Tuning a minibinder against a Vibrio S24 family peptidase

The target is an S24 family peptidase from Vibrio tasmaniensis, possibly just one domain of the full protein.

Target sequence: MHKQYLSMNFFPITVDASITNFESPALDYAESNISIDELLIDDPNSMFFVRVSGDSMQGLRIFESDILVVNRKRLPEHLSIVVANYNGAFVVKRLNRHIPALVSIDYFGRESVVPITEDDTLQIEGVVTSTIRALVPEGFRL

The site is built around a strand of the target running from R110 to P115, together with nearby strand residues R94, N96 and V103 and a loop that carries I99.

The starting design is a 66-residue minibinder: SALAAVVRYFVQEAQAEVARAHPGARLQTEAELSPDGRFLRVRVNEAEFRFEIDNQGDGTFLVRRL

Its first helix lies across the site, while its fourth strand pairs with the target's strand through backbone hydrogen bonds. Each design below makes one or more swaps in the binder and is compared with the current lead, the best design up to that point. All structures and changes in binding here are computed, and none is measured.

What happens with Y9G in the first helix, plus V63Y and R64Y in the fourth strand? Predicted affinity falls, and the binder can no longer be placed reliably. Its Y9 had hydrogen bonded to target R94 and E111 while resting against N96, I99, V103 and V113. Its V63 had paired with the backbone of target E111, and its R64 had leaned on R110. Glycine removes a well-connected ring and tends to weaken helices, a plausible cause, though the tyrosines may share the blame.

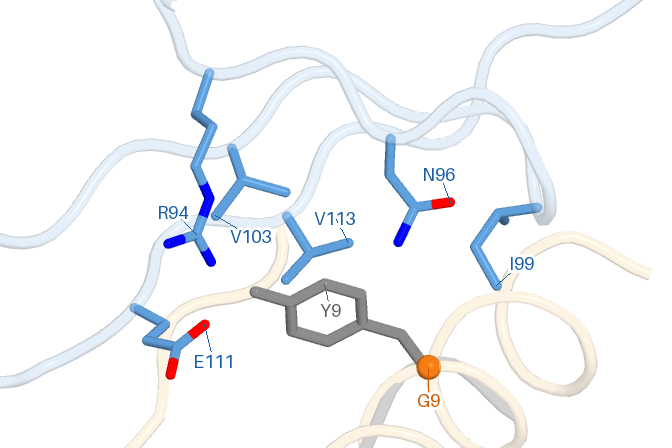
Y9G overlaid on the earlier pose near target R94, E111 and V113, with the old side chain gray, the new one orange and target residues blue. Throughout, dashed lines are the polar contacts of just the one model drawn; the text goes by what most predictions agree on, which may be fewer bonds.

How do A5L, Y9L and Q12N, all in the first helix, fare? The trio underperforms in silico, again without a dependable pose. In the starting design, A5 touches target P115, and Q12 only skims N96, H98 and I99. Leucine at position 9 stays hydrophobic but cannot make tyrosine's hydrogen bonds, which may matter, although the swaps cannot be separated.

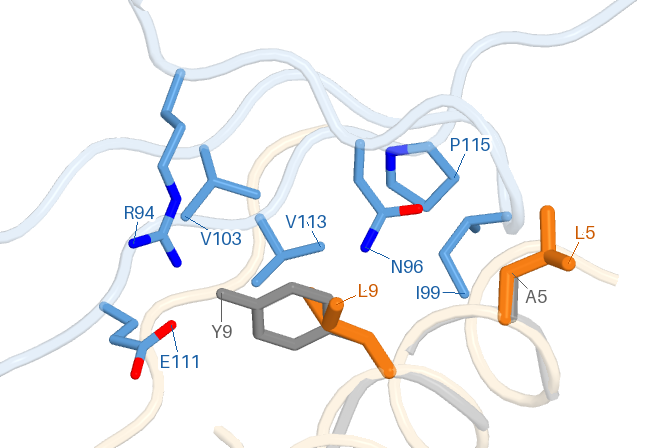
Y9L and A5L overlaid on the earlier pose, with target I99, E111 and P115.

What about L62D, in the fourth strand? Predicted affinity rises, and this becomes the current lead. The leucine lay against target R110 and S112, whereas the aspartate hydrogen bonds to S112. A short carboxylate is a natural partner for a serine hydroxyl, so this spot seems to favor a specific polar contact over a greasy one.

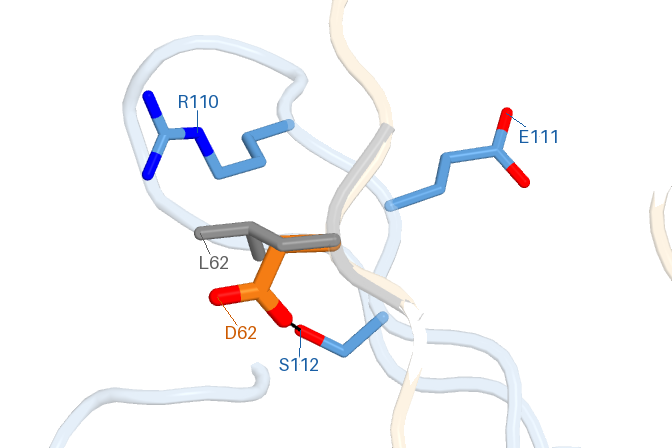
L62D beside target R110, E111 and S112.

Where do the helix swaps A5L and E13Q take the design? The pair is predicted to be beneficial, and both are carried forward. Alanine reached only target P115, but leucine spans P115 and I99, two nonpolar side chains. Meanwhile the binder's E13 had held a negative charge close to target E111, and the neutral glutamine just grazes it. Better packing, less repulsion or both could explain the gain.

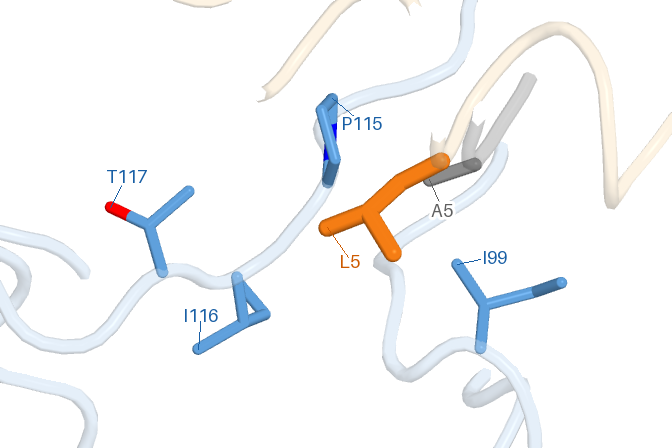
A5L with target I99, P115, I116 and T117.

What does V63I do in the fourth strand? Predicted affinity falls sharply, so the valine stays. Isoleucine keeps the backbone hydrogen bond to target E111 and even adds side-chain contact with that residue. These contacts do not explain the loss.

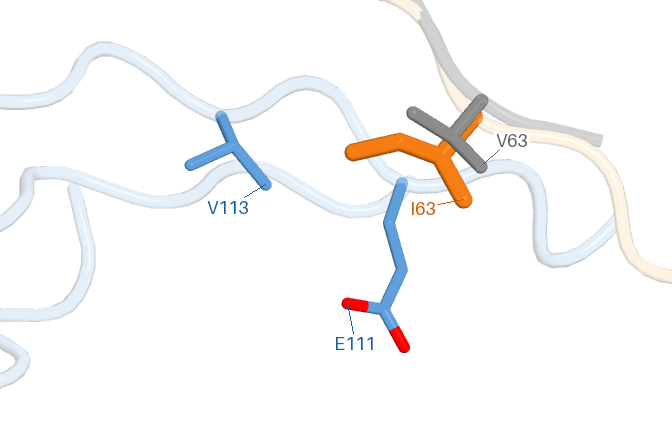
V63I next to target E111 and V113.

How does the binder take R8Q in the helix with F61Y in the strand? Predicted affinity is lower, and neither swap is kept. Glutamine still touches target I99 but loses arginine's hydrogen bond to the I99 backbone. Tyrosine behaves like the phenylalanine, pairing with the backbone of target V113 and resting on P115. The missing hydrogen bond is the likelier cause, though it is not tested alone.

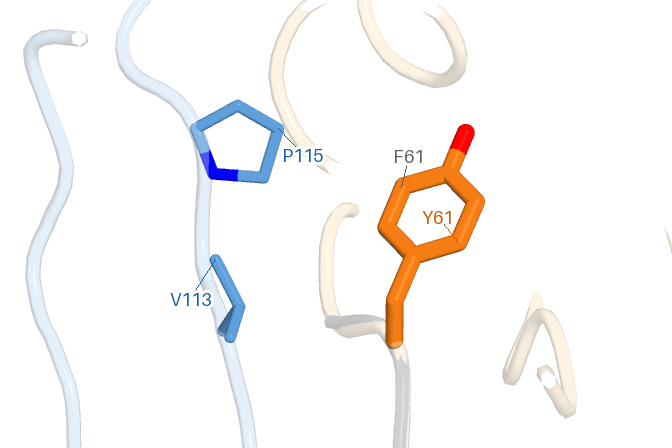
F61Y alongside target V113 and P115.

And F10L, in the first helix? It outperforms the current lead in silico and replaces it. The phenylalanine sat against target E111 and V113, while leucine makes no lasting contact with the target. The binder's V63 now touches those same residues, and its Y9 loses packing against target N96 and E111. Perhaps the smaller side chain lets the strand settle closer, but the contacts give no clear account of the gain.

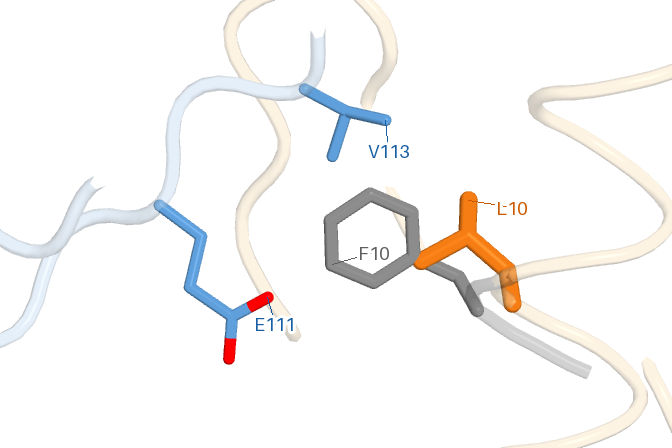
F10L with target E111 and V113.

What comes of L5M in the helix and D62E in the strand? Together they are predicted to be neutral, so the lead is unchanged. Methionine covers target I99 and P115 just as leucine does. Glutamate keeps the charge but loses the hydrogen bond to target S112, only brushing it and E111. Either that bond is dispensable here or the methionine offsets its loss.

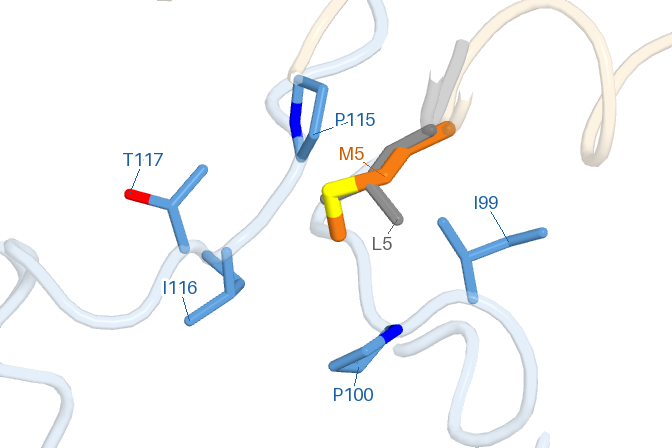
L5M near target I99, P100 and P115.

How about G59F, in the loop before the fourth strand? This is predicted to be severely damaging. Like the glycine, the phenylalanine makes only glancing contact with target Y86, V113, V114 and P115, although the binder's Y9 regains contact with E111. The big ring finds no real pocket, and the loop may need a backbone shape that glycine adopts most easily.

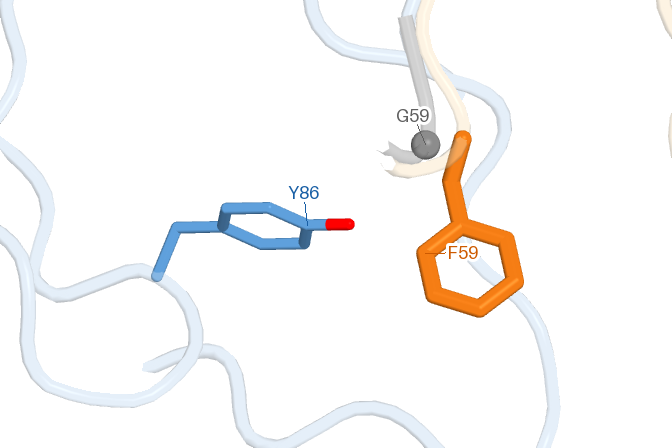
G59F and target Y86.

What if L5M, F61Y and V63I are combined? Predicted affinity is higher, and all three enter the current lead. M5 still bridges target I99 and P115, and Y61 keeps its backbone bond to V113 and its contact with P115. I63 pairs with and touches target E111, giving up valine's contact with V113, while the binder's Y9 rests on E111 again.

No single swap can take the credit. Each appeared earlier in a design that was passed over, and V63I alone was predicted to be very costly. Its effect probably depends on its surroundings, which now include the smaller L10.

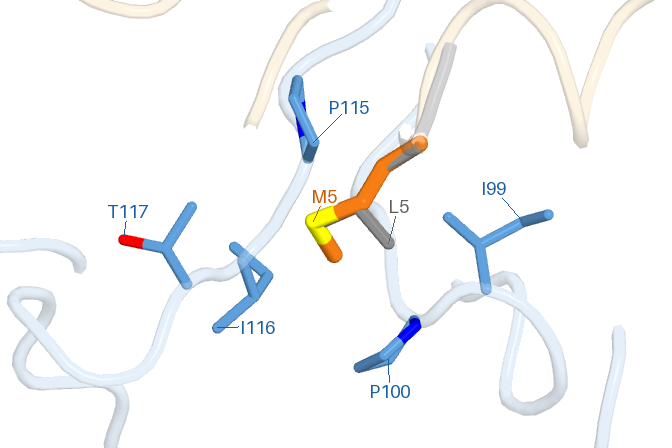
L5M with target I99, P115 and I116.

What is the effect of A2I, at the start of the helix? Predicted affinity drops steeply, and the binder docks in a different pose. The alanine sat at the fringe of target P115 and T117, while the isoleucine ends up loosely beside M47, T129 and S130. A bulky, branched side chain may fit poorly at the edge of the original site.

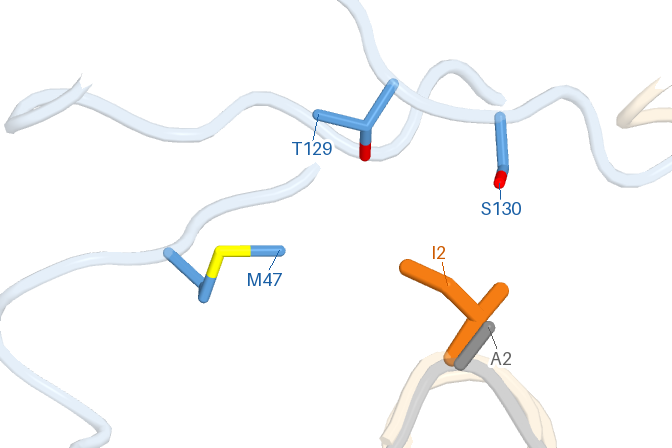
A2I with the earlier binder overlaid, near target M47, T129 and S130.

How does I63M compare in the strand? It underperforms in silico, and isoleucine remains. Methionine preserves the backbone bond and side-chain contact with target E111 and also reaches V113, so lost contact is not the explanation. One possibility is that beta-branched residues such as valine and isoleucine support the strand better than flexible methionine.

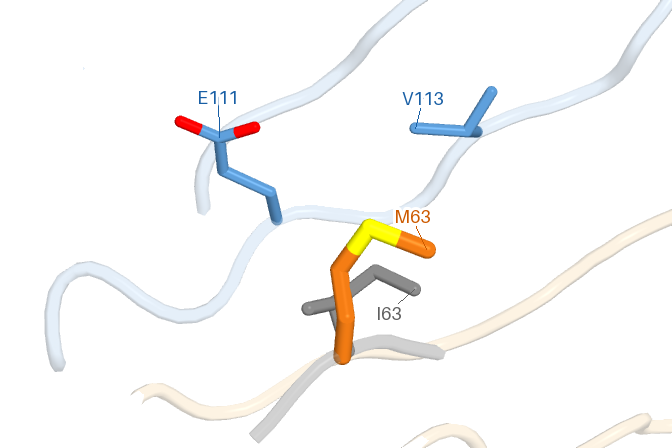
I63M beside target E111 and V113.

What follows from V6N and R8Y in the helix, with D62K in the strand? The set is predicted to be strongly deleterious, and no trustworthy pose emerges. In the current lead, V6 touches target P115, R8 bonds to the I99 backbone, and D62 bonds to S112. The swaps make a nonpolar contact polar, replace a flexible hydrogen bond donor with a ring, and put a positive charge near target R110. Any of these could hurt.

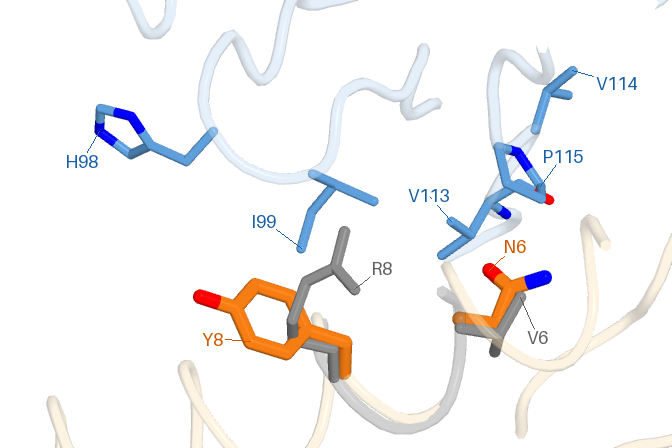
R8Y and V6N overlaid on the earlier pose, with target I99, V113 and P115.

What happens when D62L restores the strand's original leucine? Predicted affinity is much lower. The hydrogen bond to target S112 disappears and the binder relocates, with the leucine against target R133 and L135. The starting design held the original site with leucine here, so aspartate is not always required, but this result agrees with the earlier preference for it.

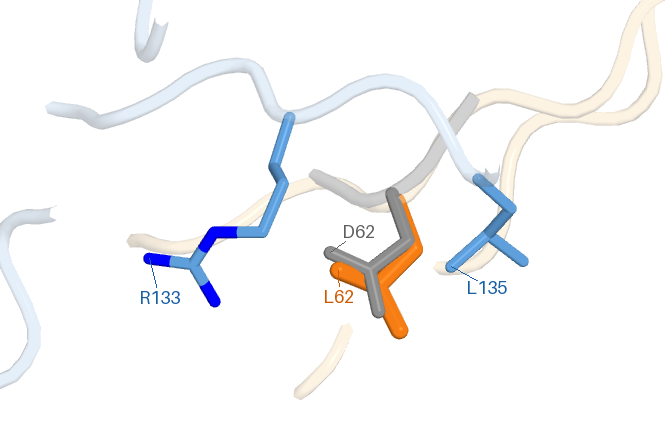
D62L with the earlier binder overlaid, near target R133 and L135.

What does the strand swap Y61N bring? Predicted affinity falls. Asparagine retains the backbone pairing with target V113 and adds a side-chain hydrogen bond to that backbone, but it gives up the contact with P115. Aromatic rings sit well against proline, and that packing appears to be worth more than the new bond.

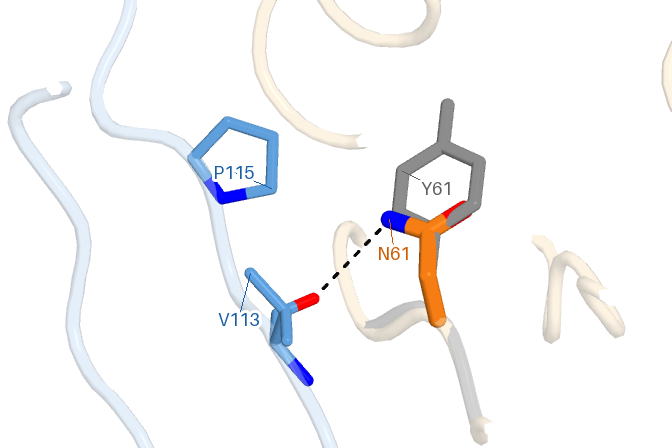
Y61N with target V113 and P115.

How do Y9L and Q12L in the helix fare with T60L in the loop? They underperform badly in silico, leaving the binder's position uncertain. Y9 had nestled among target I99, V103 and V113 and hydrogen bonded to E111. T60 had rested on target V114, with Q12 at the margin of H98 and I99. Losing the tyrosine is again a suspect, though all three swaps remove polar groups.

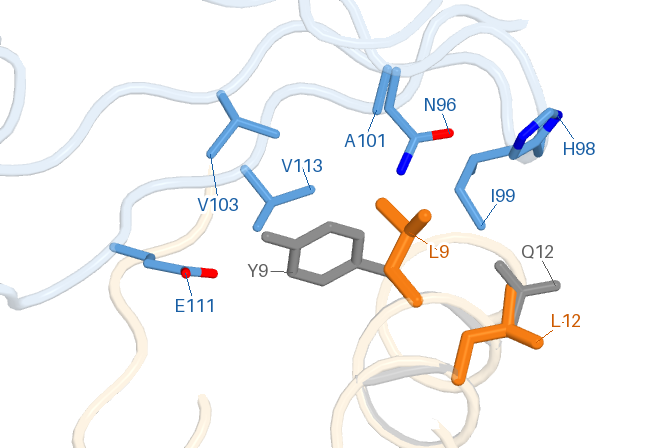
Y9L and Q12L overlaid on the earlier pose, with target H98, I99, V103 and E111.

What about G59P in the loop? A large fall in affinity is predicted. Proline only grazes target V113 and P115, and the pose shifts: the binder's M5 and V6 come off P115, and its R8 stops resting on I99. Since both phenylalanine and proline fare poorly here, glycine's small size or backbone freedom probably helps seat the binder.

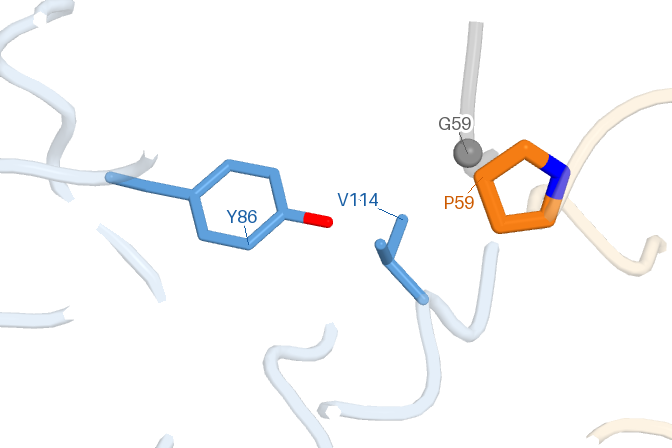
G59P near target Y86 and V114.

Where does Y9F in the helix lead, together with Y61F and R65E in the strand? Predicted affinity is far lower, and the binder moves to another surface. F9 lies among target F49, I67, I132, F140 and L142, while F61 pairs with the backbone of T131 and R133 instead of V113. Position 65 has no persistent target contact before or after. Phenylalanine at 61 was compatible with the original site in earlier leads, which points toward the lost Y9 hydroxyl or the charge reversal, without settling which.

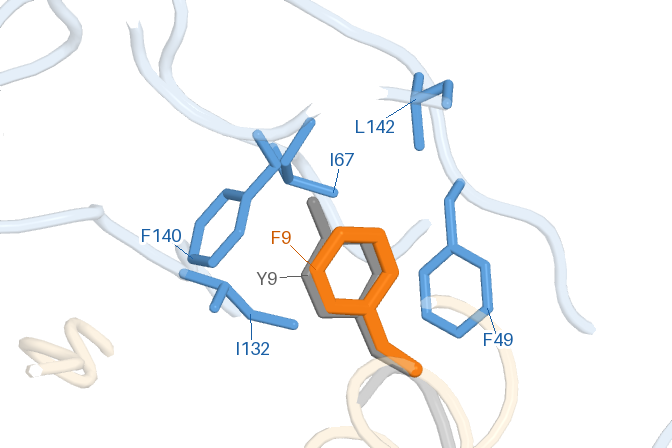
Y9F with the earlier binder overlaid, among target F49, I67, I132, F140 and L142.

The best design overall is the one produced by combining L5M, F61Y and V63I. Relative to the start it carries A5M, F10L, E13Q, F61Y, L62D and V63I. Its predicted affinity is far higher, and its interface is modelled with confidence.

Final sequence: SALAMVVRYLVQQAQAEVARAHPGARLQTEAELSPDGRFLRVRVNEAEFRFEIDNQGDGTYDIRRL

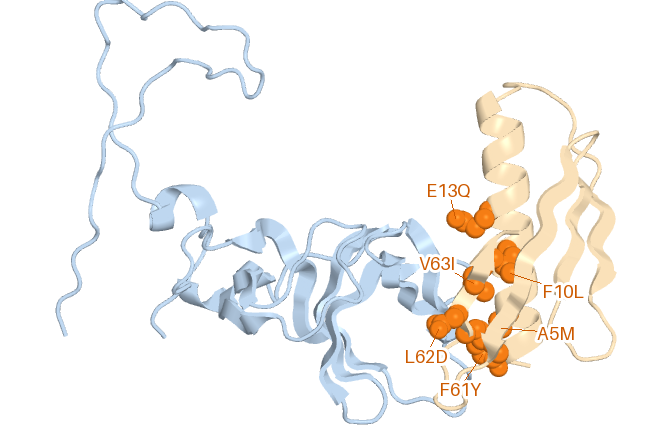
The final complex, with the target pale blue, the binder pale orange and side chains that differ from the start as orange spheres.

So what does this target want? The predictions favor a binder strand that pairs with the backbone of target E111 and V113. On that strand they favor an aromatic ring at 61 against target P115, aspartate at 62 for target S112, and a beta-branched residue at 63, where the choice of valine or isoleucine depends on context. The preceding loop does best with glycine at 59, and keeps T60 against target V114.

On the helix, the predictions favor methionine or leucine at 5 to span target I99 and P115, with V6 also on P115, arginine at 8 for the I99 backbone, and tyrosine at 9 to sit in the nonpolar patch while bonding to E111. The support for positions 6, 8, 9 and 60 comes only from combined swaps. Leucine beats phenylalanine at 10, and a neutral residue at 13 avoids a like charge beside target E111. The predictions argue against bulk at 2, a large or rigid residue at 59, a small polar residue at 61, leucine at 62 and methionine at 63.